Scientist: The target is a SnoaL-like domain-containing protein: MTTRTSDARAVLERYLDALTEGRLDAIADSFTEDATWCLHGDLPLSGIRWGREDIMSFLVGAGSLYEPGTQQFDFGTLIAEGDTAVLEWRVRGIASATGLPYDNEYCGIFEIVDGRISAVREYLDSLHASEVLFTPERV

The starting nanobody, numbered sequentially, is: QVQLQESGGGLVQPGGSLRLSCAASGSTIEGYVVGWYRQAPGKQREPVAISASPGITLYAEPVKGRFTISRDNAQNKVYLQMNSLKPEDTAVYYCWLFKVQRYERSWGQGTQVTVSS

Modelled complex:
Amino acid sequence: MTTRTSDARAVLERYLDALTEGRLDAIADSFTEDATWCLHGDLPLSGIRWGREDIMSFLVGAGSLYEPGTQQFDFGTLIAEGDTAVLEWRVRGIASATGLPYDNEYCGIFEIVDGRISAVREYLDSLHASEVLFTPERV
Amino acid sequence: QVQLQESGGGLVQPGGSLRLSCAASGSTIEGYVVGWYRQAPGKQREPVAISASPGITLYAEPVKGRFTISRDNAQNKVYLQMNSLKPEDTAVYYCWLFKVQRYERSWGQGTQVTVSS
């Protein structure tokens, strides 16, 4: 059985290229207007982003979590079937909040509608992120 | 409460230049994401230039090579140098600051840029 993967894979690859090149309009256009992005877990940033503007804030905001020049991304397994793609990636850097090395592995499930990302469910090692990437804050 | 105040907008001919300035108070800009959005009549507000951190800047394709974002953490200001301006750059430009760990977005009131002959 041959799985049709070209549309979902192509959408995700265009998004990753735009993200890597820092093309703000192309990144935003990768999402449907009402798209969602959920970071699972119980981290300060866990929860659902609603719509393009919220998602863009989330994505561009991640850069401020790291000491300048230390963040590295490595994209790994990409599996696409139908209108769904799954991506694994690794993020390394020096966390601004703690000064400690951060090295985490992520998995995201991307749902595609009309050639754009309509929903993302993101998973990572929450314990590592909680201890290294974020500082505890008062309630 | 963070307050952002833009200045430097105005009327300019095509091919001209403007430098937008954004003064922040109530918070440092250091350590946070800062940037510029714009909204043309009848359009959604769109990101133009973002400084995610020192040395990491992102641009919308239509402005790449013409606009330059910079920050001065010591003076608590963000700038947008706009060169080779075109009529399609006409919009209200908003300064933006985002504290990612608290998920708090702050917006300026906007400054009008009009590119017309």
């Amino acid at each position: 059985m041959t799985t049709r993967t070209s549309d979902a894979r192509a959408v995700l690859e265009r998004y990753l290229d735009a993200l890597t090149e820092g093309r703000l309009d192309a990144i935003a256009d990768s999402f449907t207007e009402d798209a969602t992005w959920c970071l699972h877990g119980d981290l300060p940033l866990s929860g659902i982003r609603w719509g393009r503007e919220d998602i863009m804030s989330f994505l561009v905001g991640a850069g401020s979590l790291y000491e300048p020049g230390t963040q590295q991304f490595d994209f790994g397994t990409l599996i696409a079937e139908g209108d769904t793609a799954v991506l694994e990636w690794r993020v390394r850097g020096i966390a601004s909040a703690t000064g400690l090395p951060y090295d985490n592995e992520y998995c995201g499930i991307f749902e595609i509608v009309d050639g754009r990302i309509s929903a993302v469910r993101e998973y990572l090692d929450s314990l590592h992120a909680s201890e290294v990437l974020f500082t505890p804050e008062r309630v | 409460q963070v307050q952002l105040q833009e200045s430097g907008g105005g009327l300019v001919q095509p091919g001209g230049s403007l430098r937008l300035s954004c003064a922040a108070s109530g918070s440092t800009i250091e350590g946070y994401v800062v940037g510029w959005y714009r909204q043309a009549p009848g359009k959604q507000r769109e990101p133009v230039a973002i400084s995610a951190s020192p040395g990491i800047t992102l641009y919308a394709e239509p402005v790449k090579g013409r606009f330059t974002i910079s920050r001065d953490n010591a003076q608590n200001k963000v700038y947008l140098q706009m060169n080779s301006l075109k009529p399609e750059d006409t919009a209200v430009y908003y300064c933006w600051l985002f504290k990612v760990q608290r998920y708090e977005r702050s917006w300026g009131q906007g400054t009008q840029v009009t590119v017309s002959s």

Colleague: However plausible, all structures and binding effects here are predictions, not measurements.

Scientist: Would changing the binder's isoleucine 50 to arginine and leucine 58 to isoleucine be a gain or a loss?

Colleague: A large predicted loss. Both original CDR2 residues touch the target's Leu24, with Ile50 also meeting Val60. The variant has no reliable placement. A charge may suit this greasy patch poorly, but neither substitution is isolated.

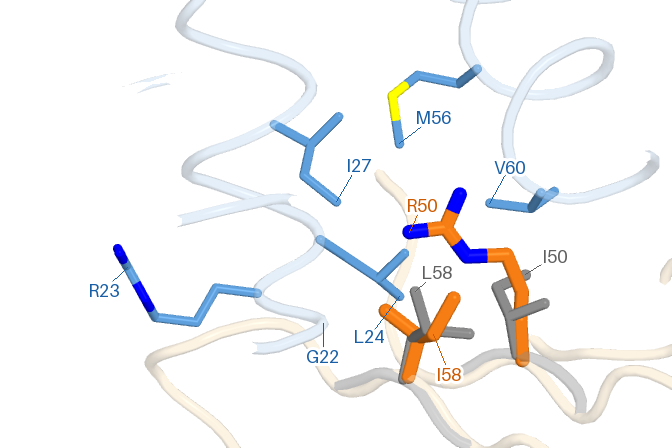
Isoleucine 50 to arginine and leucine 58 to isoleucine, overlaid on the earlier pose near target Leu24 and Val60, with old side chains gray, new ones orange and target residues blue. The close-ups each come from a single predicted structure, whose polar contacts are dashed; the discussion ignores those that don't recur across predictions.

Scientist: Which binds more tightly, the running best or a variant taking isoleucine 50 to methionine and tyrosine 103 to arginine?

Colleague: The running best, by a wide predicted margin. Tyr103 in CDR3 lies against the target's Leu45 and Phe58 and hydrogen-bonds to Arg49 and Asp54. The variant's pose is uncertain. Arginine might repel Arg49, though methionine could also contribute.

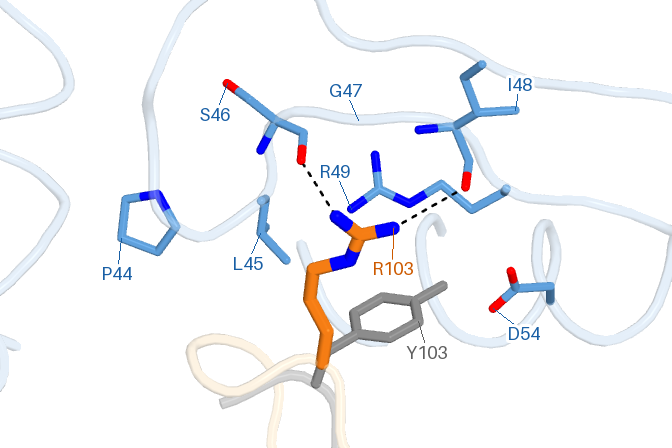
Tyrosine 103 to arginine, near target Leu45, Arg49 and Asp54.

Scientist: Would you keep or drop proline 54 to alanine?

Colleague: Keep it; predicted binding improves. Alanine only grazes the target's Pro68, which proline rested against, but the binder's Ile56 takes up that contact. Perhaps CDR2 settles differently without proline's rigid ring, although some CDR3 contacts disappear. This becomes the running best.

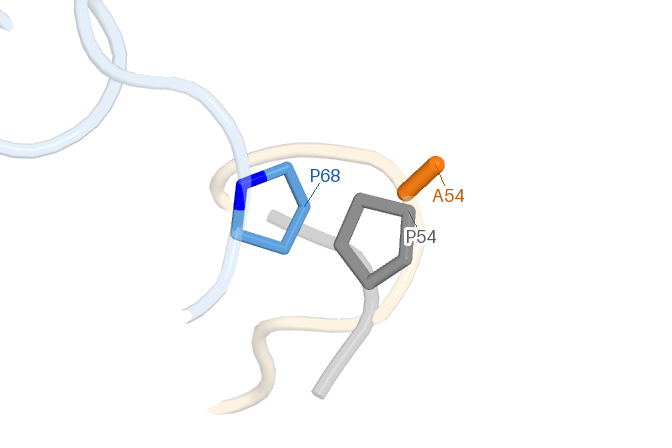
Proline 54 to alanine, beside target Pro68.

Scientist: What happens if I introduce tyrosine 103 to valine?

Colleague: Predicted binding falls sharply, and no dependable pose emerges. Valine is short and lacks a polar side chain, so it presumably cannot replace tyrosine's hydrogen bonds to the target's Arg49 and Asp54.

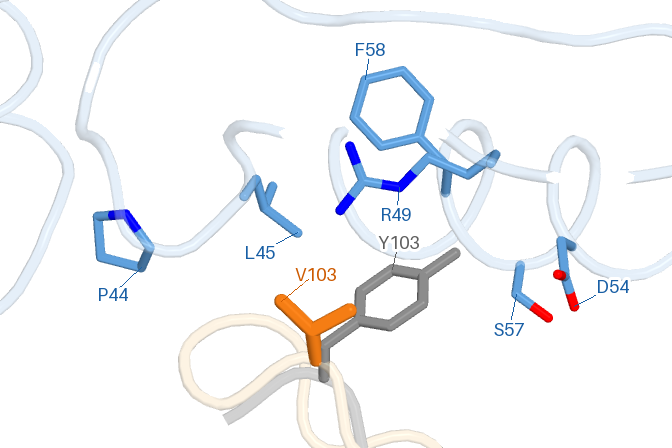
Tyrosine 103 to valine, near target Leu45, Arg49, Asp54 and Phe58.

Scientist: Is serine 53 to phenylalanine, with arginine 102 to alanine, a gain or a loss?

Colleague: A large predicted loss. Ser53 skims the target's Ser64, Tyr66 and Pro68, while Arg102 forms a salt bridge with its Glu137. With the variant's placement uncertain, either crowding by phenylalanine or removal of that charge could be responsible.

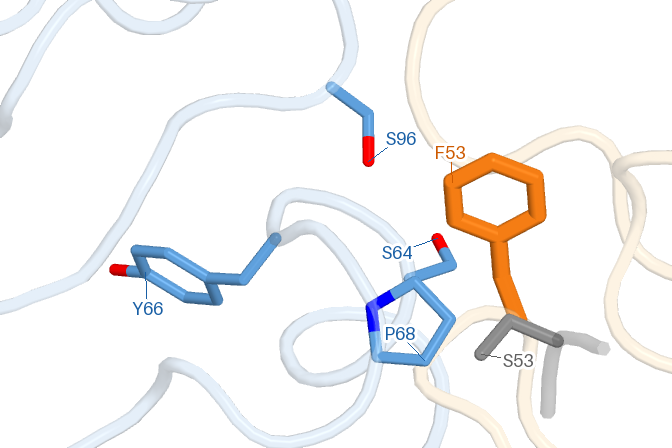
Serine 53 to phenylalanine, near target Ser64, Tyr66 and Pro68.

Scientist: How does alanine 52 to isoleucine, with glutamine 101 to tyrosine, compare with the running best?

Colleague: The variant is predicted to bind far more tightly. Ala52 hardly reaches the target, whereas isoleucine rests against its Gly63 and Ser64. Gln101 meets the target's Phe134, and tyrosine adds Leu65, Arg138 and Val139. Both larger side chains plausibly bury more surface, so the credit stays with the pair. Both carry forward.

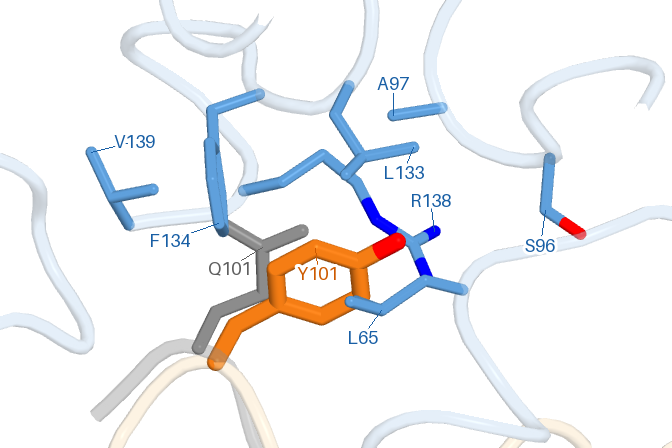
Glutamine 101 to tyrosine, near target Leu65, Phe134, Arg138 and Val139.

Scientist: Keep or drop isoleucine 56 to phenylalanine with arginine 105 to phenylalanine?

Colleague: Drop them; predicted binding suffers badly. Ile56 touches the target's Pro68, and Arg105 makes a salt bridge with its Asp54 and a hydrogen bond to Ser57. Phenylalanine can make neither bond, but without a trustworthy pose the blame is unresolved.

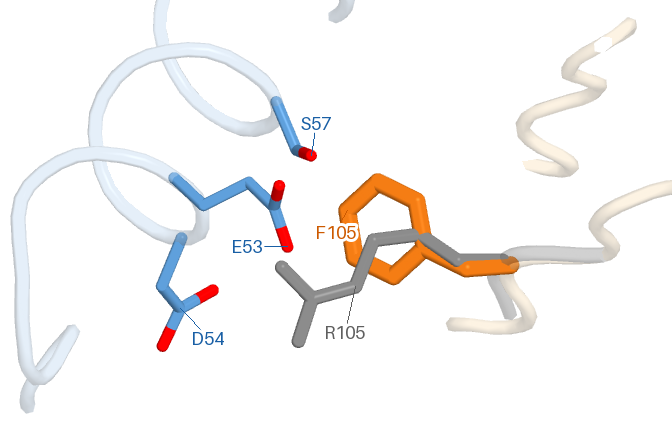
Arginine 105 to phenylalanine, overlaid on the earlier pose near target Asp54 and Ser57.

Scientist: Suppose I introduce phenylalanine 98 to leucine. What happens?

Colleague: Predicted binding drops steeply. The ring covers the target's Ser57 and Gly61, while leucine reaches only Ser57. Hydrogen bonds from the binder's Tyr103 to Arg49 and Arg105 to Ser57 also vanish. A broad ring probably fits the surface glycine leaves open and steadies CDR3.

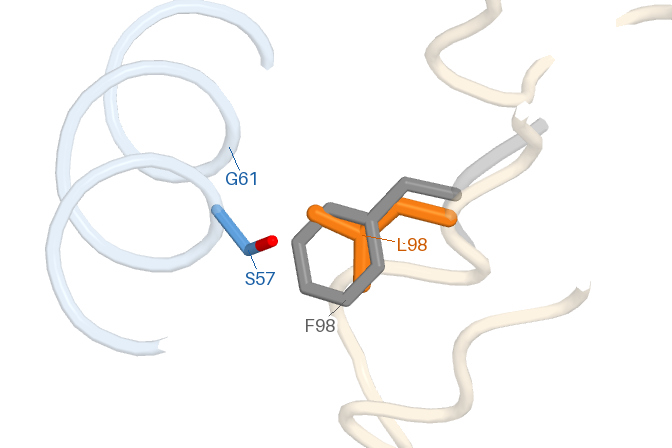
Phenylalanine 98 to leucine, beside target Ser57 and Gly61.

Scientist: Would tyrosine 101 to aspartate be a gain or a loss?

Colleague: A large predicted loss. Tyrosine's contacts with the target's Leu65, Phe134, Arg138 and Val139 go, and aspartate makes no lasting replacement. A short, charged side chain seems ill suited to this mostly hydrophobic patch.

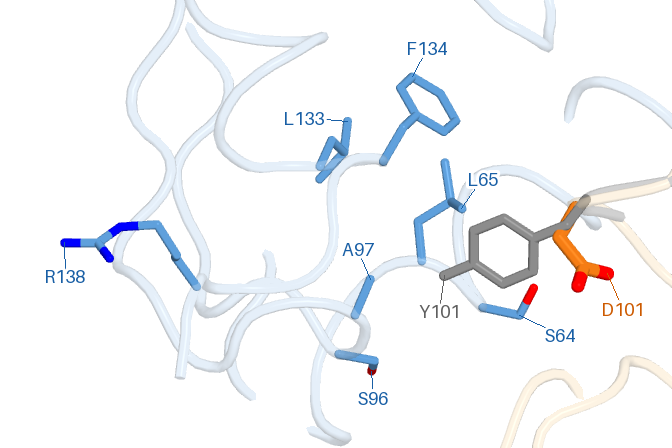
Tyrosine 101 to aspartate, near target Leu65, Phe134 and Arg138.

Scientist: Which binds better, the running best or tryptophan 96 to histidine with tyrosine 101 to arginine?

Colleague: The predictions strongly favor the running best. Trp96 spans the target's Ser57 and Val60, but histidine just brushes Ser57. Arg101 keeps the target's Leu65 and hydrogen-bonds to the Leu133 backbone, yet loses Phe134, Arg138 and Val139. Reduced packing at either position could explain it.

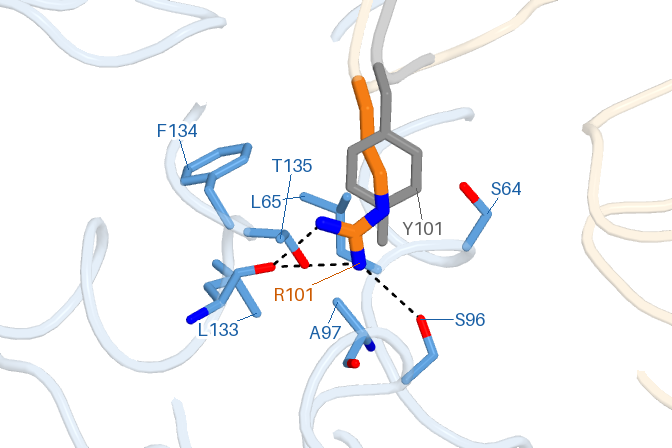
Tyrosine 101 to arginine, near target Leu65, Leu133 and Phe134.

Scientist: Would you keep alanine 54 to glutamate with tyrosine 103 to tryptophan?

Colleague: Drop them; predicted binding is much worse, with no convincing pose. Glutamate brings charge to a position near the target's Pro68. Tryptophan is bulkier than tyrosine and lacks its hydroxyl, so it may fit poorly beside the target's Arg49 and Asp54. Either could matter.

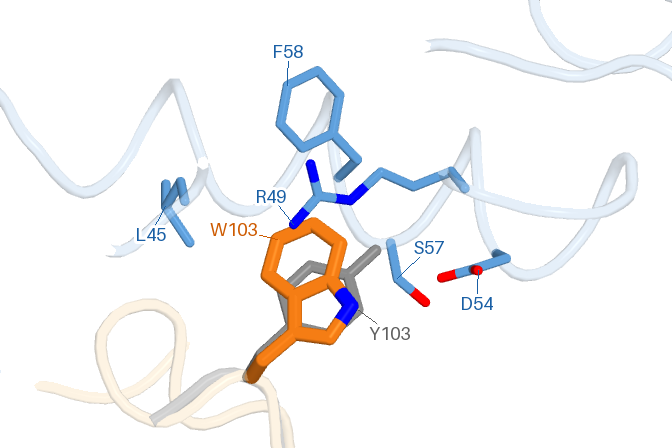
Tyrosine 103 to tryptophan, overlaid on the earlier pose near target Arg49, Asp54 and Phe58.

Scientist: What happens with serine 53 to asparagine and threonine 57 to leucine?

Colleague: Predicted binding increases. Asparagine settles against the target's Pro68, which serine only skims, while the binder's Ile56 gives up that contact. Neither residue at binder position 57 steadily touches the target, so contacts cannot explain its role. The pair joins the running best.

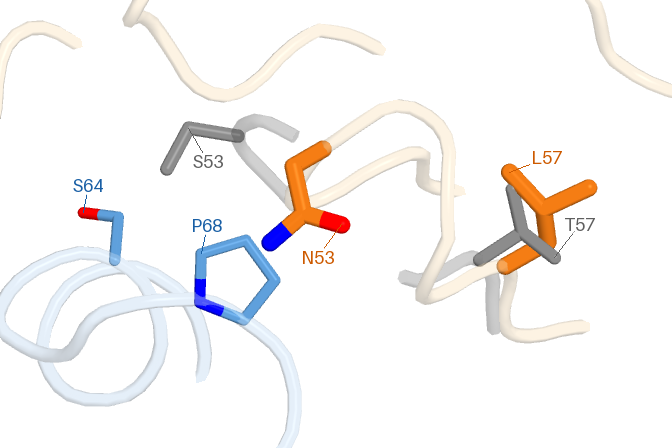
Serine 53 to asparagine and threonine 57 to leucine, with target Ser64 and Pro68.

Scientist: Is valine 33 to serine, with phenylalanine 98 to leucine, a gain or a loss?

Colleague: A large predicted loss. In CDR1, serine replaces valine's faint contacts with a hydrogen bond to the target's Ser64. Leu98 now keeps the target's Gly61 but loses Ser57, and the binder's Tyr103 again loses its bond to Arg49. Leucine apparently cannot cover what the ring does, and serine brings no rescue.

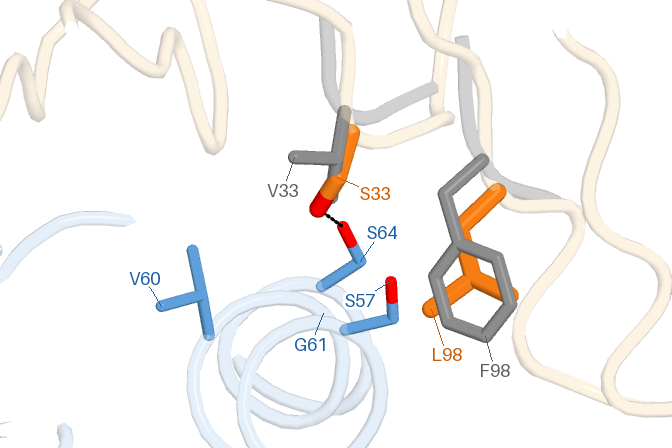
Phenylalanine 98 to leucine and valine 33 to serine, near target Ser57, Gly61 and Ser64.

Scientist: How does valine 100 to asparagine, with tyrosine 103 to leucine, compare with the running best?

Colleague: The running best is predicted to bind much more tightly. Asn100 hydrogen-bonds to the target's Ser64 and Gly61 backbone but gives up valine's contacts with Leu45 and Leu65. Leu103 retains only the target's Leu45, with no hydrogen bonds. Each position may have the wrong polarity for its surroundings.

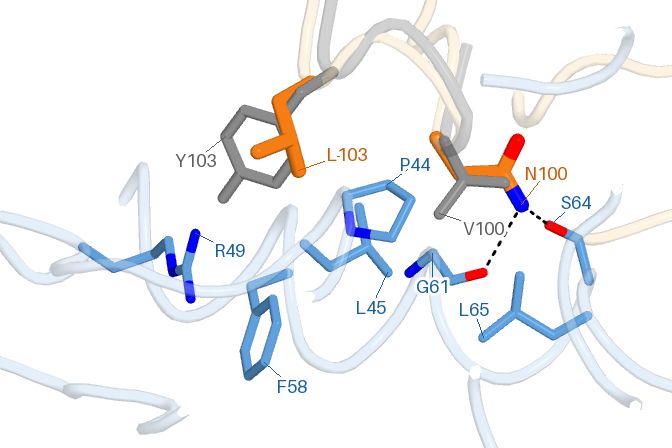
Tyrosine 103 to leucine and valine 100 to asparagine, near target Leu45, Arg49, Gly61 and Leu65.

Scientist: Keep or drop isoleucine 52 to lysine?

Colleague: Drop it; predicted binding suffers greatly. Isoleucine now lies against the target's Val60, Gly63 and Ser64, while lysine only grazes the first two. This uncharged stretch of helix probably prefers a compact hydrophobic partner.

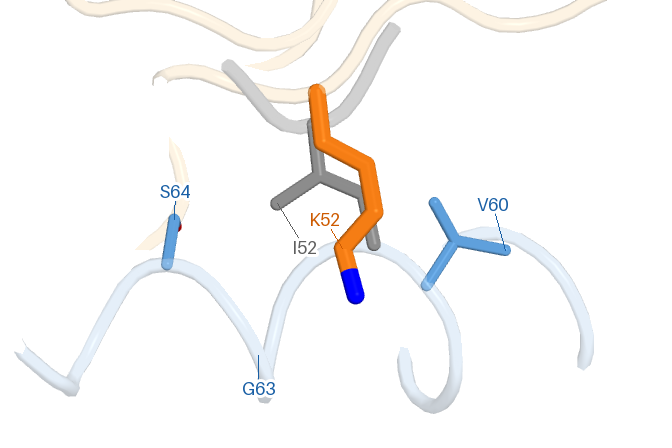
Isoleucine 52 to lysine, near target Val60, Gly63 and Ser64.

Scientist: What happens if I introduce tyrosine 103 to glutamine?

Colleague: Predicted binding stays about the same, so tyrosine remains. Glutamine loses the target's Asp54 and Phe58 but keeps Leu45 and the hydrogen bond to Arg49. The binder's Arg105 gains a salt bridge with Glu53, though it also does so in the leucine 103 variant. Reach combined with suitable hydrogen bonding may matter more here than a ring.

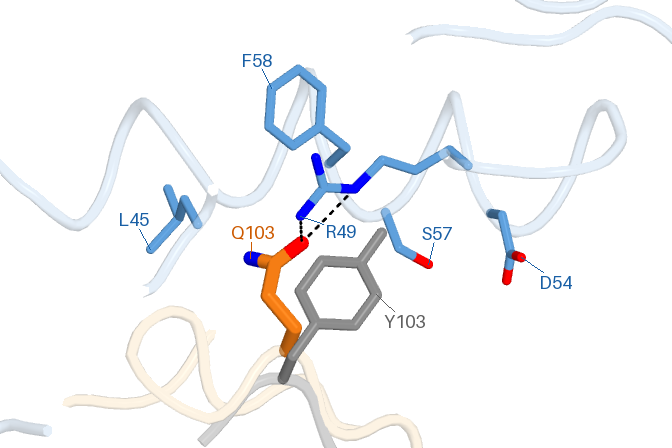
Tyrosine 103 to glutamine, near target Leu45, Arg49, Asp54 and Phe58.

Scientist: Which design is best overall?

Colleague: The one carrying Ile52, Asn53, Ala54, Leu57 and Tyr101. Its interface is confidently modelled, and its predicted binding is far better than the start's: QVQLQESGGGLVQPGGSLRLSCAASGSTIEGYVVGWYRQAPGKQREPVAISINAGILLYAEPVKGRFTISRDNAQNKVYLQMNSLKPEDTAVYYCWLFKVYRYERSWGQGTQVTVSS

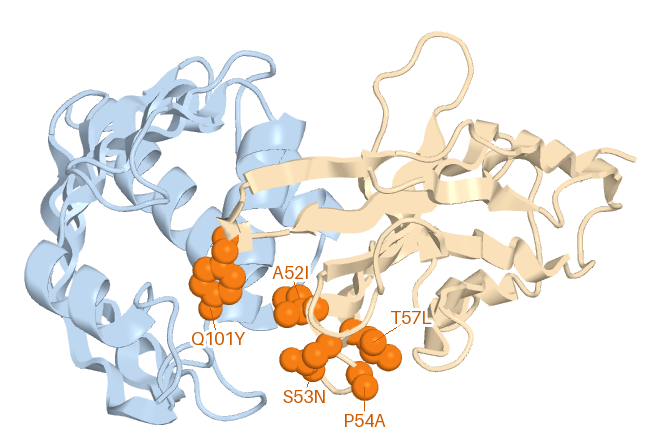
The final complex, with the target pale blue, the binder pale orange and side chains that differ from the start as orange spheres.

Scientist: What does this target want from a binder?

Colleague: The predictions favor close packing along its helix from Ser57 to Leu65, with a ring at binder position 98 and a branched hydrophobic residue at 52. They favor tyrosine at 101 against the target's Leu65 and Phe134, and tyrosine or glutamine at 103, touching its Leu45 and hydrogen-bonding to Arg49. Alanine beats proline at binder position 54.

The binder's Ile50, Leu58, Trp96 and Val100 add hydrophobic contact, and Arg105 pairs with the target's Asp54, though these were only changed in combinations. The unaltered Arg45 pairs with the target's Glu53, and Tyr59 bonds backbone to backbone with its Leu24.

The predictions argue against lysine at binder position 52, aspartate at 101, leucine at 98 and valine at 103, and suggest caution about trading hydrophobic packing for new hydrogen bonds.